# A nanobody against an archaeal acyltransferase

Let's begin with a proline. It sits in a loop of our target, and its nonpolar ring offers a binder a small surface to lean on, in a site that also holds isoleucines and charged side chains. The target is an acyltransferase, or possibly one domain of it, from a Candidatus Bathyarchaeota archaeon. Every structure and every effect on binding we discuss is computed, and none is measured.

Here is the target: MSISKVLIRFLAMYAPSQNVRVAMYRKAGVKIGRPLVFGSHIFIDVTSPALKRYGVTIEDDVILAGYIYILTHSNILYGIKEGEDGPVIIKRGARIGINVTILPGVIIGENAVIGAGSVVTKDIPDNCIAAGVPARVIGRHNFKANDIHHWLYGSKSVKVKG

And here is our starting nanobody: QVQLQESGGGLVQAGGSLRLSCAVSGIDVRDAKTYWYRQAPGKQRELVAIIGKKGFIWYADSAKGRFTISRDNTKNTVYLQMDNLKPEDTAVYYCNAKYGSDSYWGQGTQVTVSS

We number sequentially along each chain, without an antibody numbering scheme. Our proline is target Pro87, and it meets binder Tyr35 in CDR1 and Leu47 in the framework. In CDR2, binder Ile50 rests on target Ile89 and Ile107, and binder Trp58 also lies on Ile89. Binder Lys33 forms a salt bridge with target Asp123, while CDR3 reaches target Tyr78 and Lys81.

A script chooses the mutations, always in the binder, and each variant is built on the running best and compared with it.

## Trp58Leu

With Trp58Leu, the binder is predicted to bind less tightly. The CDR2 tryptophan covers target Ile89, but with leucine there we get no reliable pose. Both side chains are hydrophobic, so we may infer that this spot prefers a broad, flat ring. We keep the starting design.

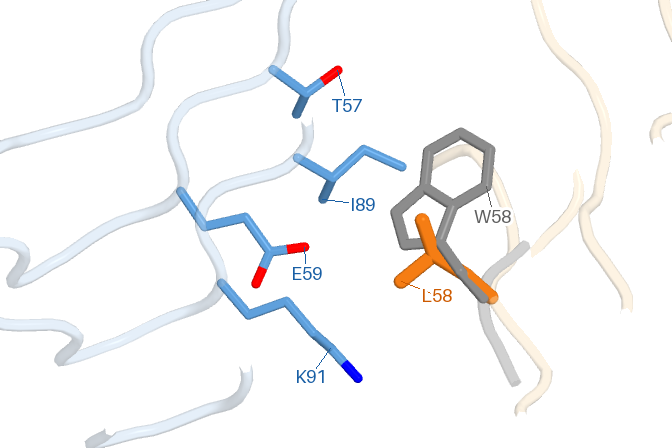
Trp58Leu near target Thr57, Glu59, Ile89 and Lys91, with the old side chain gray, the new one orange and the target's residues blue. Each close-up shows one of several predicted models, with close polar atoms joined by dashes; the text follows the consensus of the predictions, so the two can differ.

## Phe56Leu + Ser101Arg

For Phe56Leu + Ser101Arg, the computed verdict is beneficial. In CDR2, phenylalanine only grazes target Ile107, whereas leucine settles against Ile107 and Asp123. In CDR3, arginine keeps serine's contact with target Tyr78. Binder Ile57 also gains a backbone hydrogen bond to target Lys91. Leucine plausibly fits more snugly, though we can't divide the credit. Both mutations go forward.

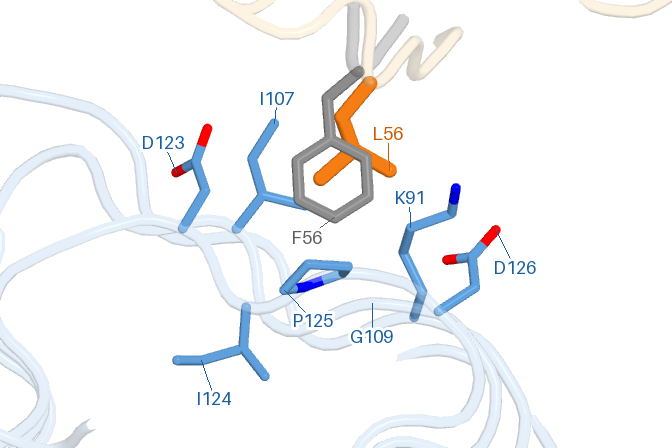
Phe56Leu beside target Ile107, Asp123 and Pro125.

## Leu56Arg + Arg101Phe

Leu56Arg + Arg101Phe underperforms the running best in the prediction. Arginine at 56 leaves target Ile107 and merely brushes Asp123, Ile124 and Pro125. Phenylalanine at 101 trades target Tyr78 for Glu84. The binder gains contacts with target Arg53 and Tyr54, but loses the hydrogen bond to Lys91. Giving up hydrophobic packing for a loosely held charge may be part of the cost.

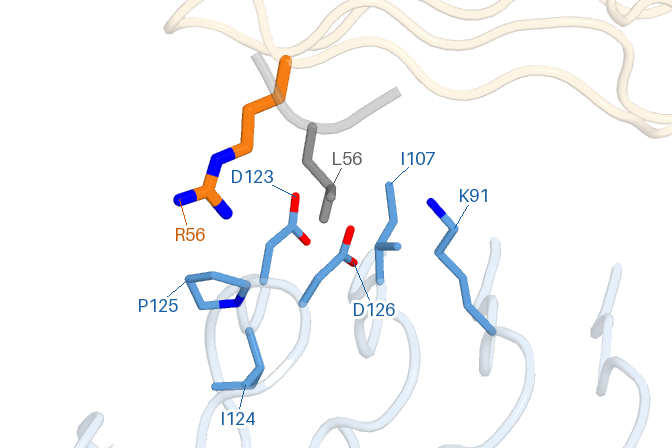
Leu56Arg near target Ile107, Asp123, Ile124 and Pro125.

## Lys54Ile + Trp58Phe

With Lys54Ile + Trp58Phe, modelled binding is tighter. The CDR2 lysine has no lasting contact, while isoleucine lies against target Asp123 and Pro125. Phenylalanine at 58 keeps target Thr57 and Ile89, giving up tryptophan's contact with Lys91 and hydrogen bond to Glu59. A smaller ring seems sufficient, and the new packing at 54 may help, though neither is tested alone. This pair joins the running best.

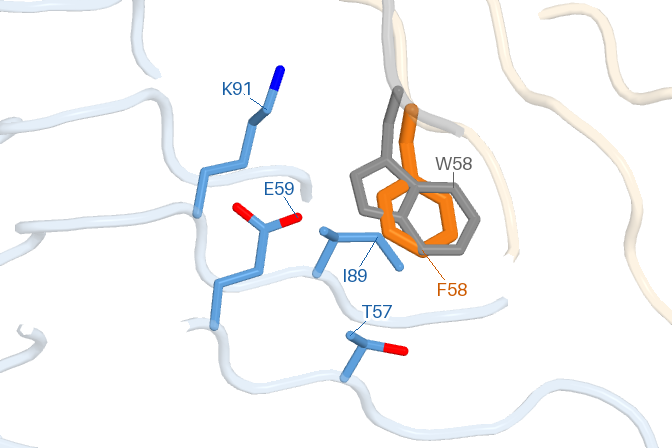
Trp58Phe beside target Thr57, Glu59, Ile89 and Lys91.

## Leu56Phe + Ile57Tyr

The predicted verdict on Leu56Phe + Ile57Tyr is strongly detrimental. Phenylalanine shifts off target Ile107 toward Asp123, Ile124 and Pro125, and binder Ile54 loses its contact with Asp123. Tyrosine at 57 preserves the backbone hydrogen bond to target Lys91. The ring at 56 may crowd its neighbours, but tyrosine could share the blame.

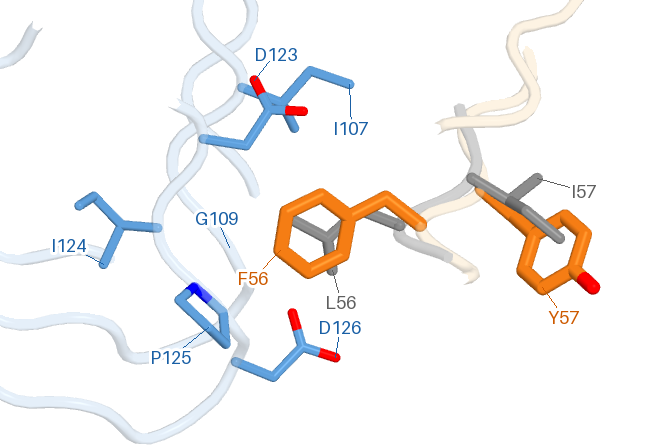
Leu56Phe + Ile57Tyr near target Ile107, Asp123, Ile124 and Pro125.

## Ile50Arg

Ile50Arg falls far below the running best in predicted binding. The CDR2 isoleucine sits against target Ile107, and with arginine the binder finds no convincing placement. A long, charged side chain is probably hard to accommodate between nonpolar surfaces, where it must shed its water.

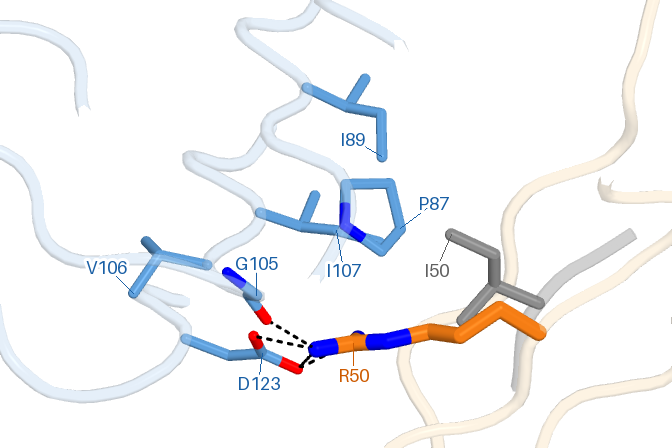
Ile50Arg near target Pro87, Ile89 and Ile107.

## Lys53Tyr + Lys98Asp

With Lys53Tyr + Lys98Asp, we expect much weaker binding. Position 53 in CDR2 has no stable target contact before or after. Lys98 in CDR3, however, forms a salt bridge with target Asp85 and a hydrogen bond to its backbone, and aspartate loses both. Putting acid near acid is the likelier cause, although the pair doesn't isolate it.

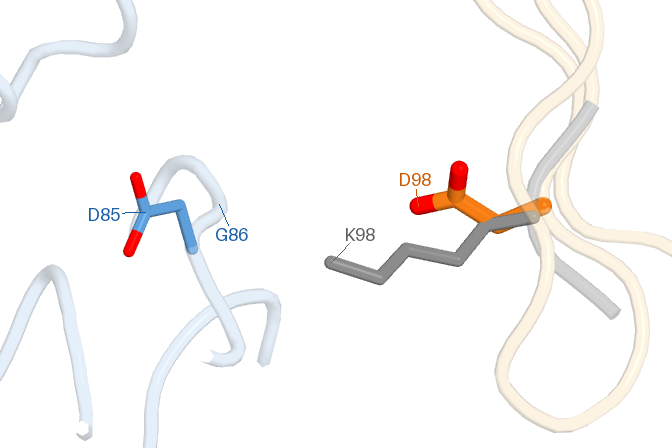
Lys98Asp beside target Asp85 and Gly86.

## Lys33Phe + Tyr35Asn

For Lys33Phe + Tyr35Asn, the modelled effect is severely detrimental. Look at what this CDR1 lysine does: it lies along target Ile107, hydrogen-bonds to the Gly105 backbone and pairs with Asp123. Phenylalanine can offer neither polar interaction, and asparagine lacks the ring that tyrosine sets against target Pro87. The variant has no dependable pose, and either loss could explain that.

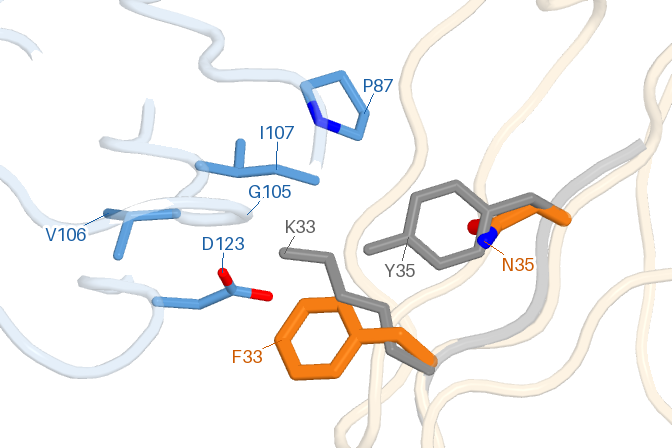
Lys33Phe + Tyr35Asn, laid onto the earlier design's pose, near target Pro87, Gly105, Ile107 and Asp123.

## Tyr35Gln + Ile54His

Against the running best, Tyr35Gln + Ile54His is predicted to underperform. Glutamine hardly reaches target Pro87, and histidine loses isoleucine's hold on target Asp123 and Pro125. Binder Leu56 picks up Pro125, apparently without making up the difference. Both mutations give up packing on a proline, so both are suspects.

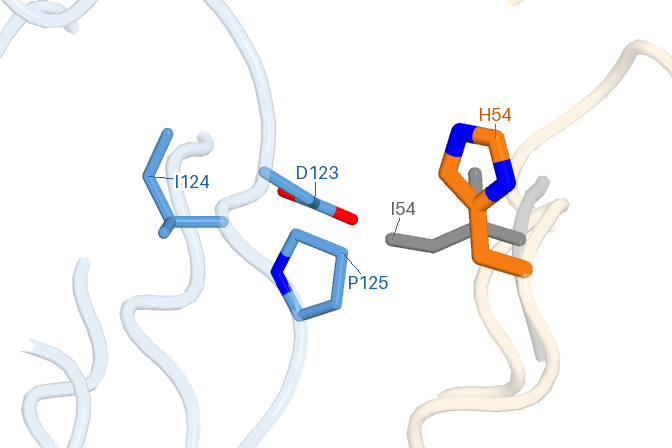
Ile54His near target Asp123, Ile124 and Pro125.

## Ile50Leu + Ile57Pro

With Ile50Leu + Ile57Pro, the binder is predicted to bind far less tightly. Leucine moves from target Ile107 to Pro87 and Ile89, while proline retains the backbone hydrogen bond to Lys91. Binder Lys98 gains a hydrogen bond to target Tyr54, but binder Lys33 loses Ile107 and binder Leu47 loses Pro87. Leucine's different branching or proline's rigid backbone may be shifting the fit.

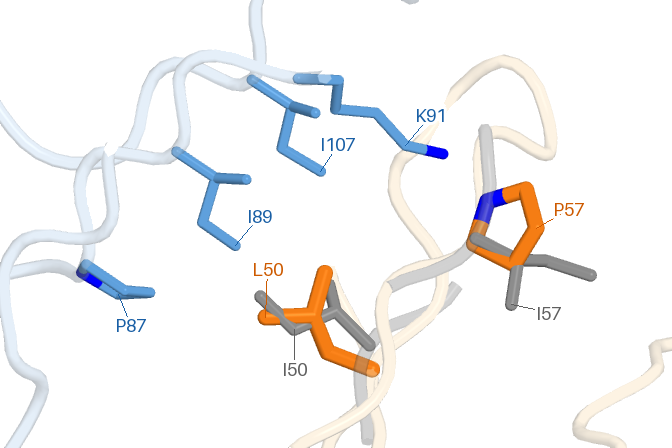
Ile50Leu + Ile57Pro near target Pro87, Ile89, Lys91 and Ile107.

## Tyr35Asp + Arg101Lys

Tyr35Asp + Arg101Lys comes out as highly detrimental in the prediction. Aspartate scarcely meets target Pro87, and lysine leaves target Tyr78 for a glancing contact with Glu84. Binder Ile50 picks up Pro87, while binder Lys33 loses target Ile107. Position 101 keeps its charge, so the trouble may be arginine's lost shape, tyrosine's lost ring or the new acid.

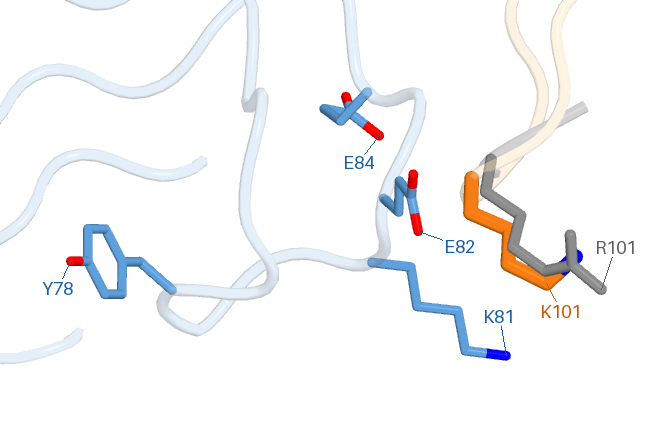
Arg101Lys near target Tyr78 and Glu84.

## Ile50His + Ile54Trp

In computed binding, Ile50His + Ile54Trp trails the running best by a wide margin. The isoleucines rest on target Ile107 and on Asp123 and Pro125, respectively. With rings in their place, no trustworthy pose emerges. Histidine's polarity or tryptophan's bulk could be responsible.

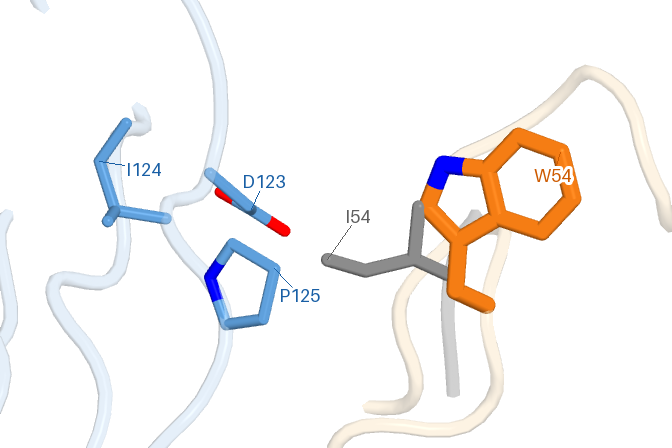
Ile54Trp, laid onto the earlier design's pose, beside target Asp123, Ile124 and Pro125.

## Ile50Val + Leu56Val

With Ile50Val + Leu56Val, the binder is expected to bind about as tightly. Both valines keep their predecessors' contact with target Ile107. Binder Phe58 adds a contact with target Glu59, while binder Lys64 comes near the like charge of target Arg92. Slightly smaller aliphatic side chains seem tolerated, but with no clear gain we keep isoleucine and leucine.

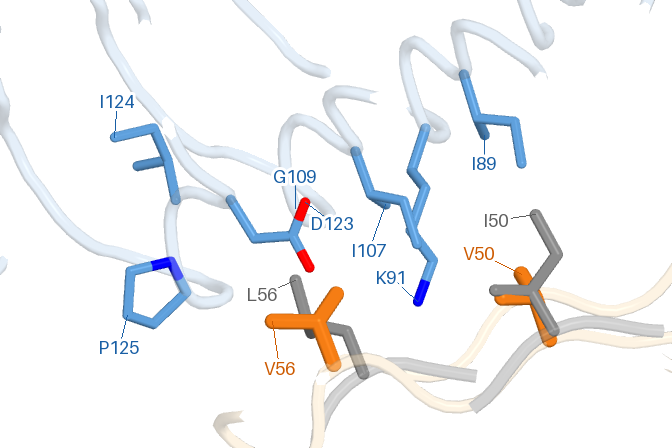
Ile50Val + Leu56Val near target Ile89, Ile107 and Asp123.

## Tyr35Thr

The computed verdict on Tyr35Thr is strongly detrimental. Tyrosine lies against target Pro87, whereas threonine holds no steady contact. Here the position changes alone, so we can attribute the loss. Aromatic faces stack well against proline, and a ring is what threonine, asparagine, glutamine and aspartate all lack.

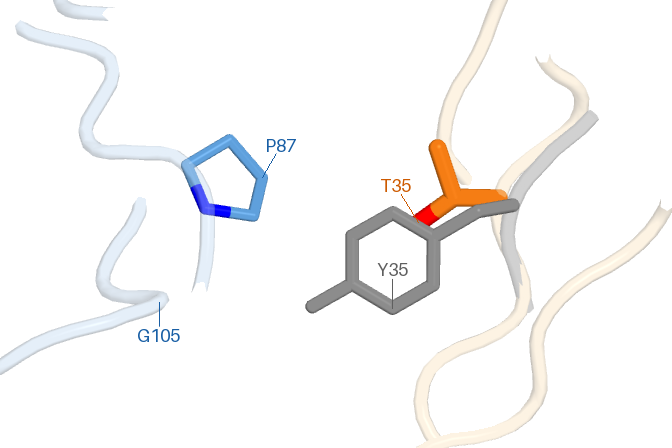
Tyr35Thr near target Pro87 and Gly105.

## Leu56Tyr

Leu56Tyr is predicted to underperform the running best badly. Leucine's contact with target Ile107 gives way to an uncertain pose. Recall that phenylalanine sits poorly on Ile107 and valine keeps the contact. We can infer that this space suits a compact aliphatic side chain better than a ring.

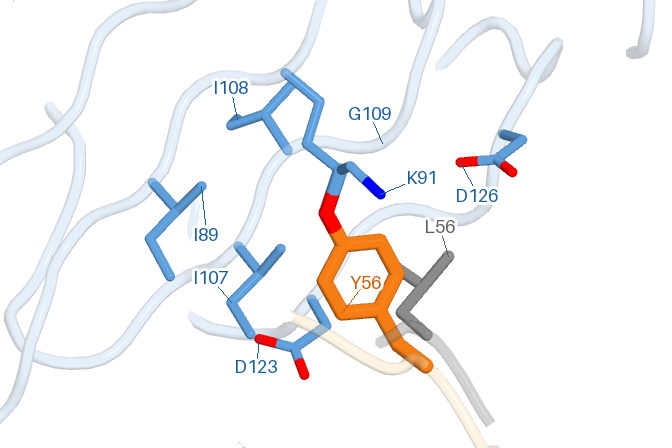
Leu56Tyr near target Lys91, Ile107 and Asp123.

## Gly52Ser

With Gly52Ser, predicted binding tightens. This CDR2 position only skims target Asp123, whether it is glycine or serine, so its own contacts don't explain the gain. Binder Leu56 does add a contact with target Pro125. Perhaps serine, being less flexible, steadies the loop. We carry it forward.

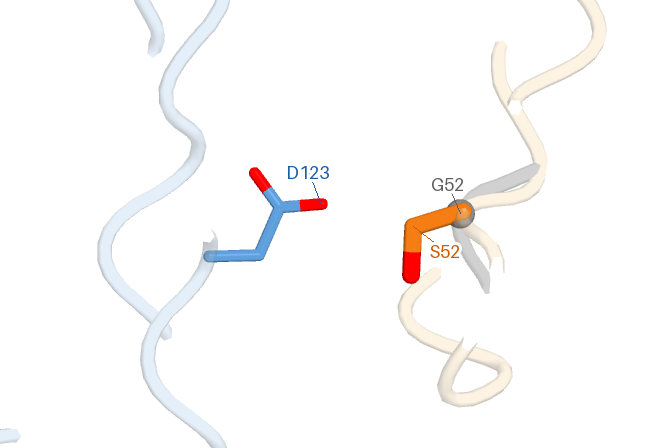
Gly52Ser beside target Asp123.

## Ile50Gln + Arg101Gln

For Ile50Gln + Arg101Gln, the modelled verdict is heavily detrimental. In the running best, Ile50 spans target Ile89 and Ile107, and Arg101 lies on target Tyr78. With the glutamines, the binder has no well-defined position. A polar amide seems a poor partner for two isoleucines, though losing arginine may also matter.

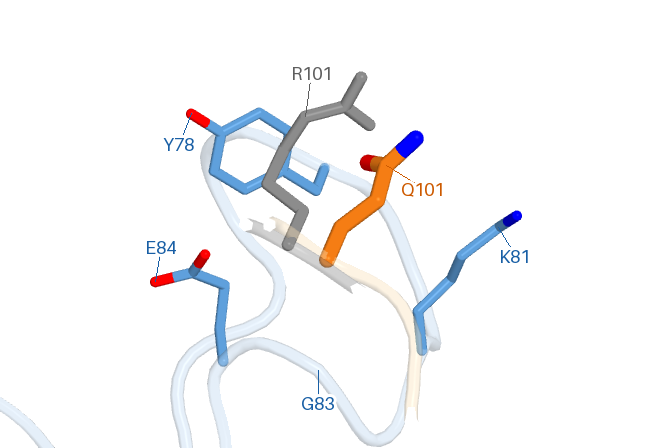
Arg101Gln near target Tyr78, Lys81 and Glu84.

## Phe58Asp + Arg101Gly

Phe58Asp + Arg101Gly stands far below the running best in the prediction. Aspartate keeps target Ile89 and forms a salt bridge with Lys91, but it loses Thr57 and approaches the like charge of Glu59. Glycine gives up target Tyr78 and only brushes Lys81, Gly83 and Glu84. The new salt bridge apparently cannot offset the repulsion and lost packing.

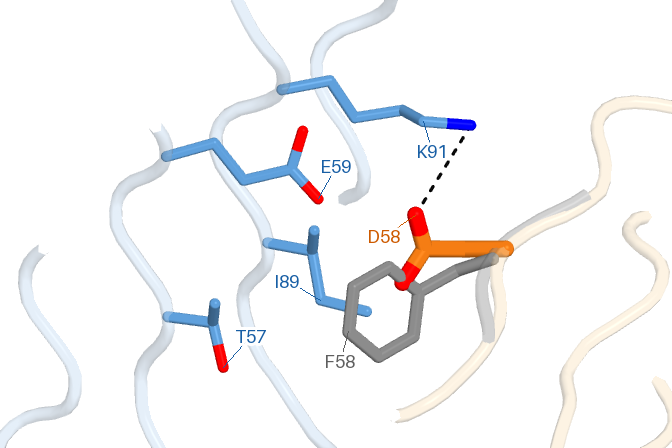
Phe58Asp beside target Thr57, Glu59, Ile89 and Lys91.

## The overall best

Our best design carries Gly52Ser + Lys54Ile + Phe56Leu + Trp58Phe + Ser101Arg. It is predicted to bind far better than the start, with moderate confidence in the modelled interface.

Here is its sequence: QVQLQESGGGLVQAGGSLRLSCAVSGIDVRDAKTYWYRQAPGKQRELVAIISKIGLIFYADSAKGRFTISRDNTKNTVYLQMDNLKPEDTAVYYCNAKYGRDSYWGQGTQVTVSS

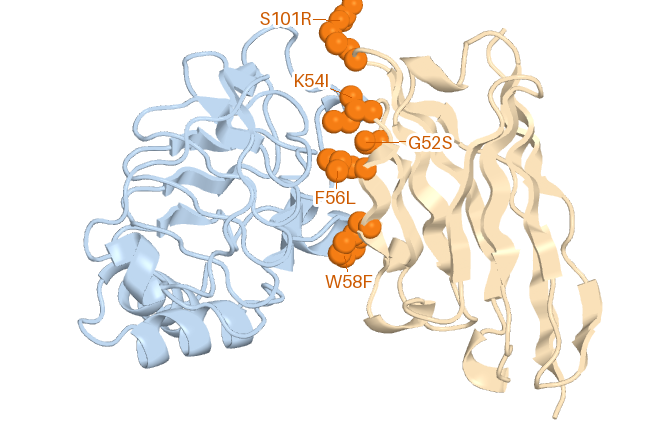
The whole final complex, with the target pale blue, the binder pale orange and the side chains that differ from the start as orange spheres.

## What this target wants

The predictions favor nonpolar cover for target Pro87, Ile89, Ile107 and Pro125. On the binder, that means tyrosine at 35, alongside Leu47, and an aromatic ring at 58. They favor compact aliphatic side chains in between: isoleucine at 50 and leucine at 56, with valines tolerated. Isoleucine at 54 extends the cover to target Pro125, and serine is preferred over glycine at 52.

Around that core, the favored design pairs binder Lys33 with target Asp123 and Gly105, Lys98 with the target Asp85 backbone, Lys64 with target Glu59, and Arg101 with target Tyr78. The backbone of binder Ile57 holds target Lys91. These preferences are less certain, since the positions change only in pairs or not at all.

The predictions disfavor small polar replacements at binder position 35, charged or polar side chains at 50, rings at 56 and leucine at 58. With less certainty, they also disfavor an acid at 58 or 98, where the target already presents one of its own.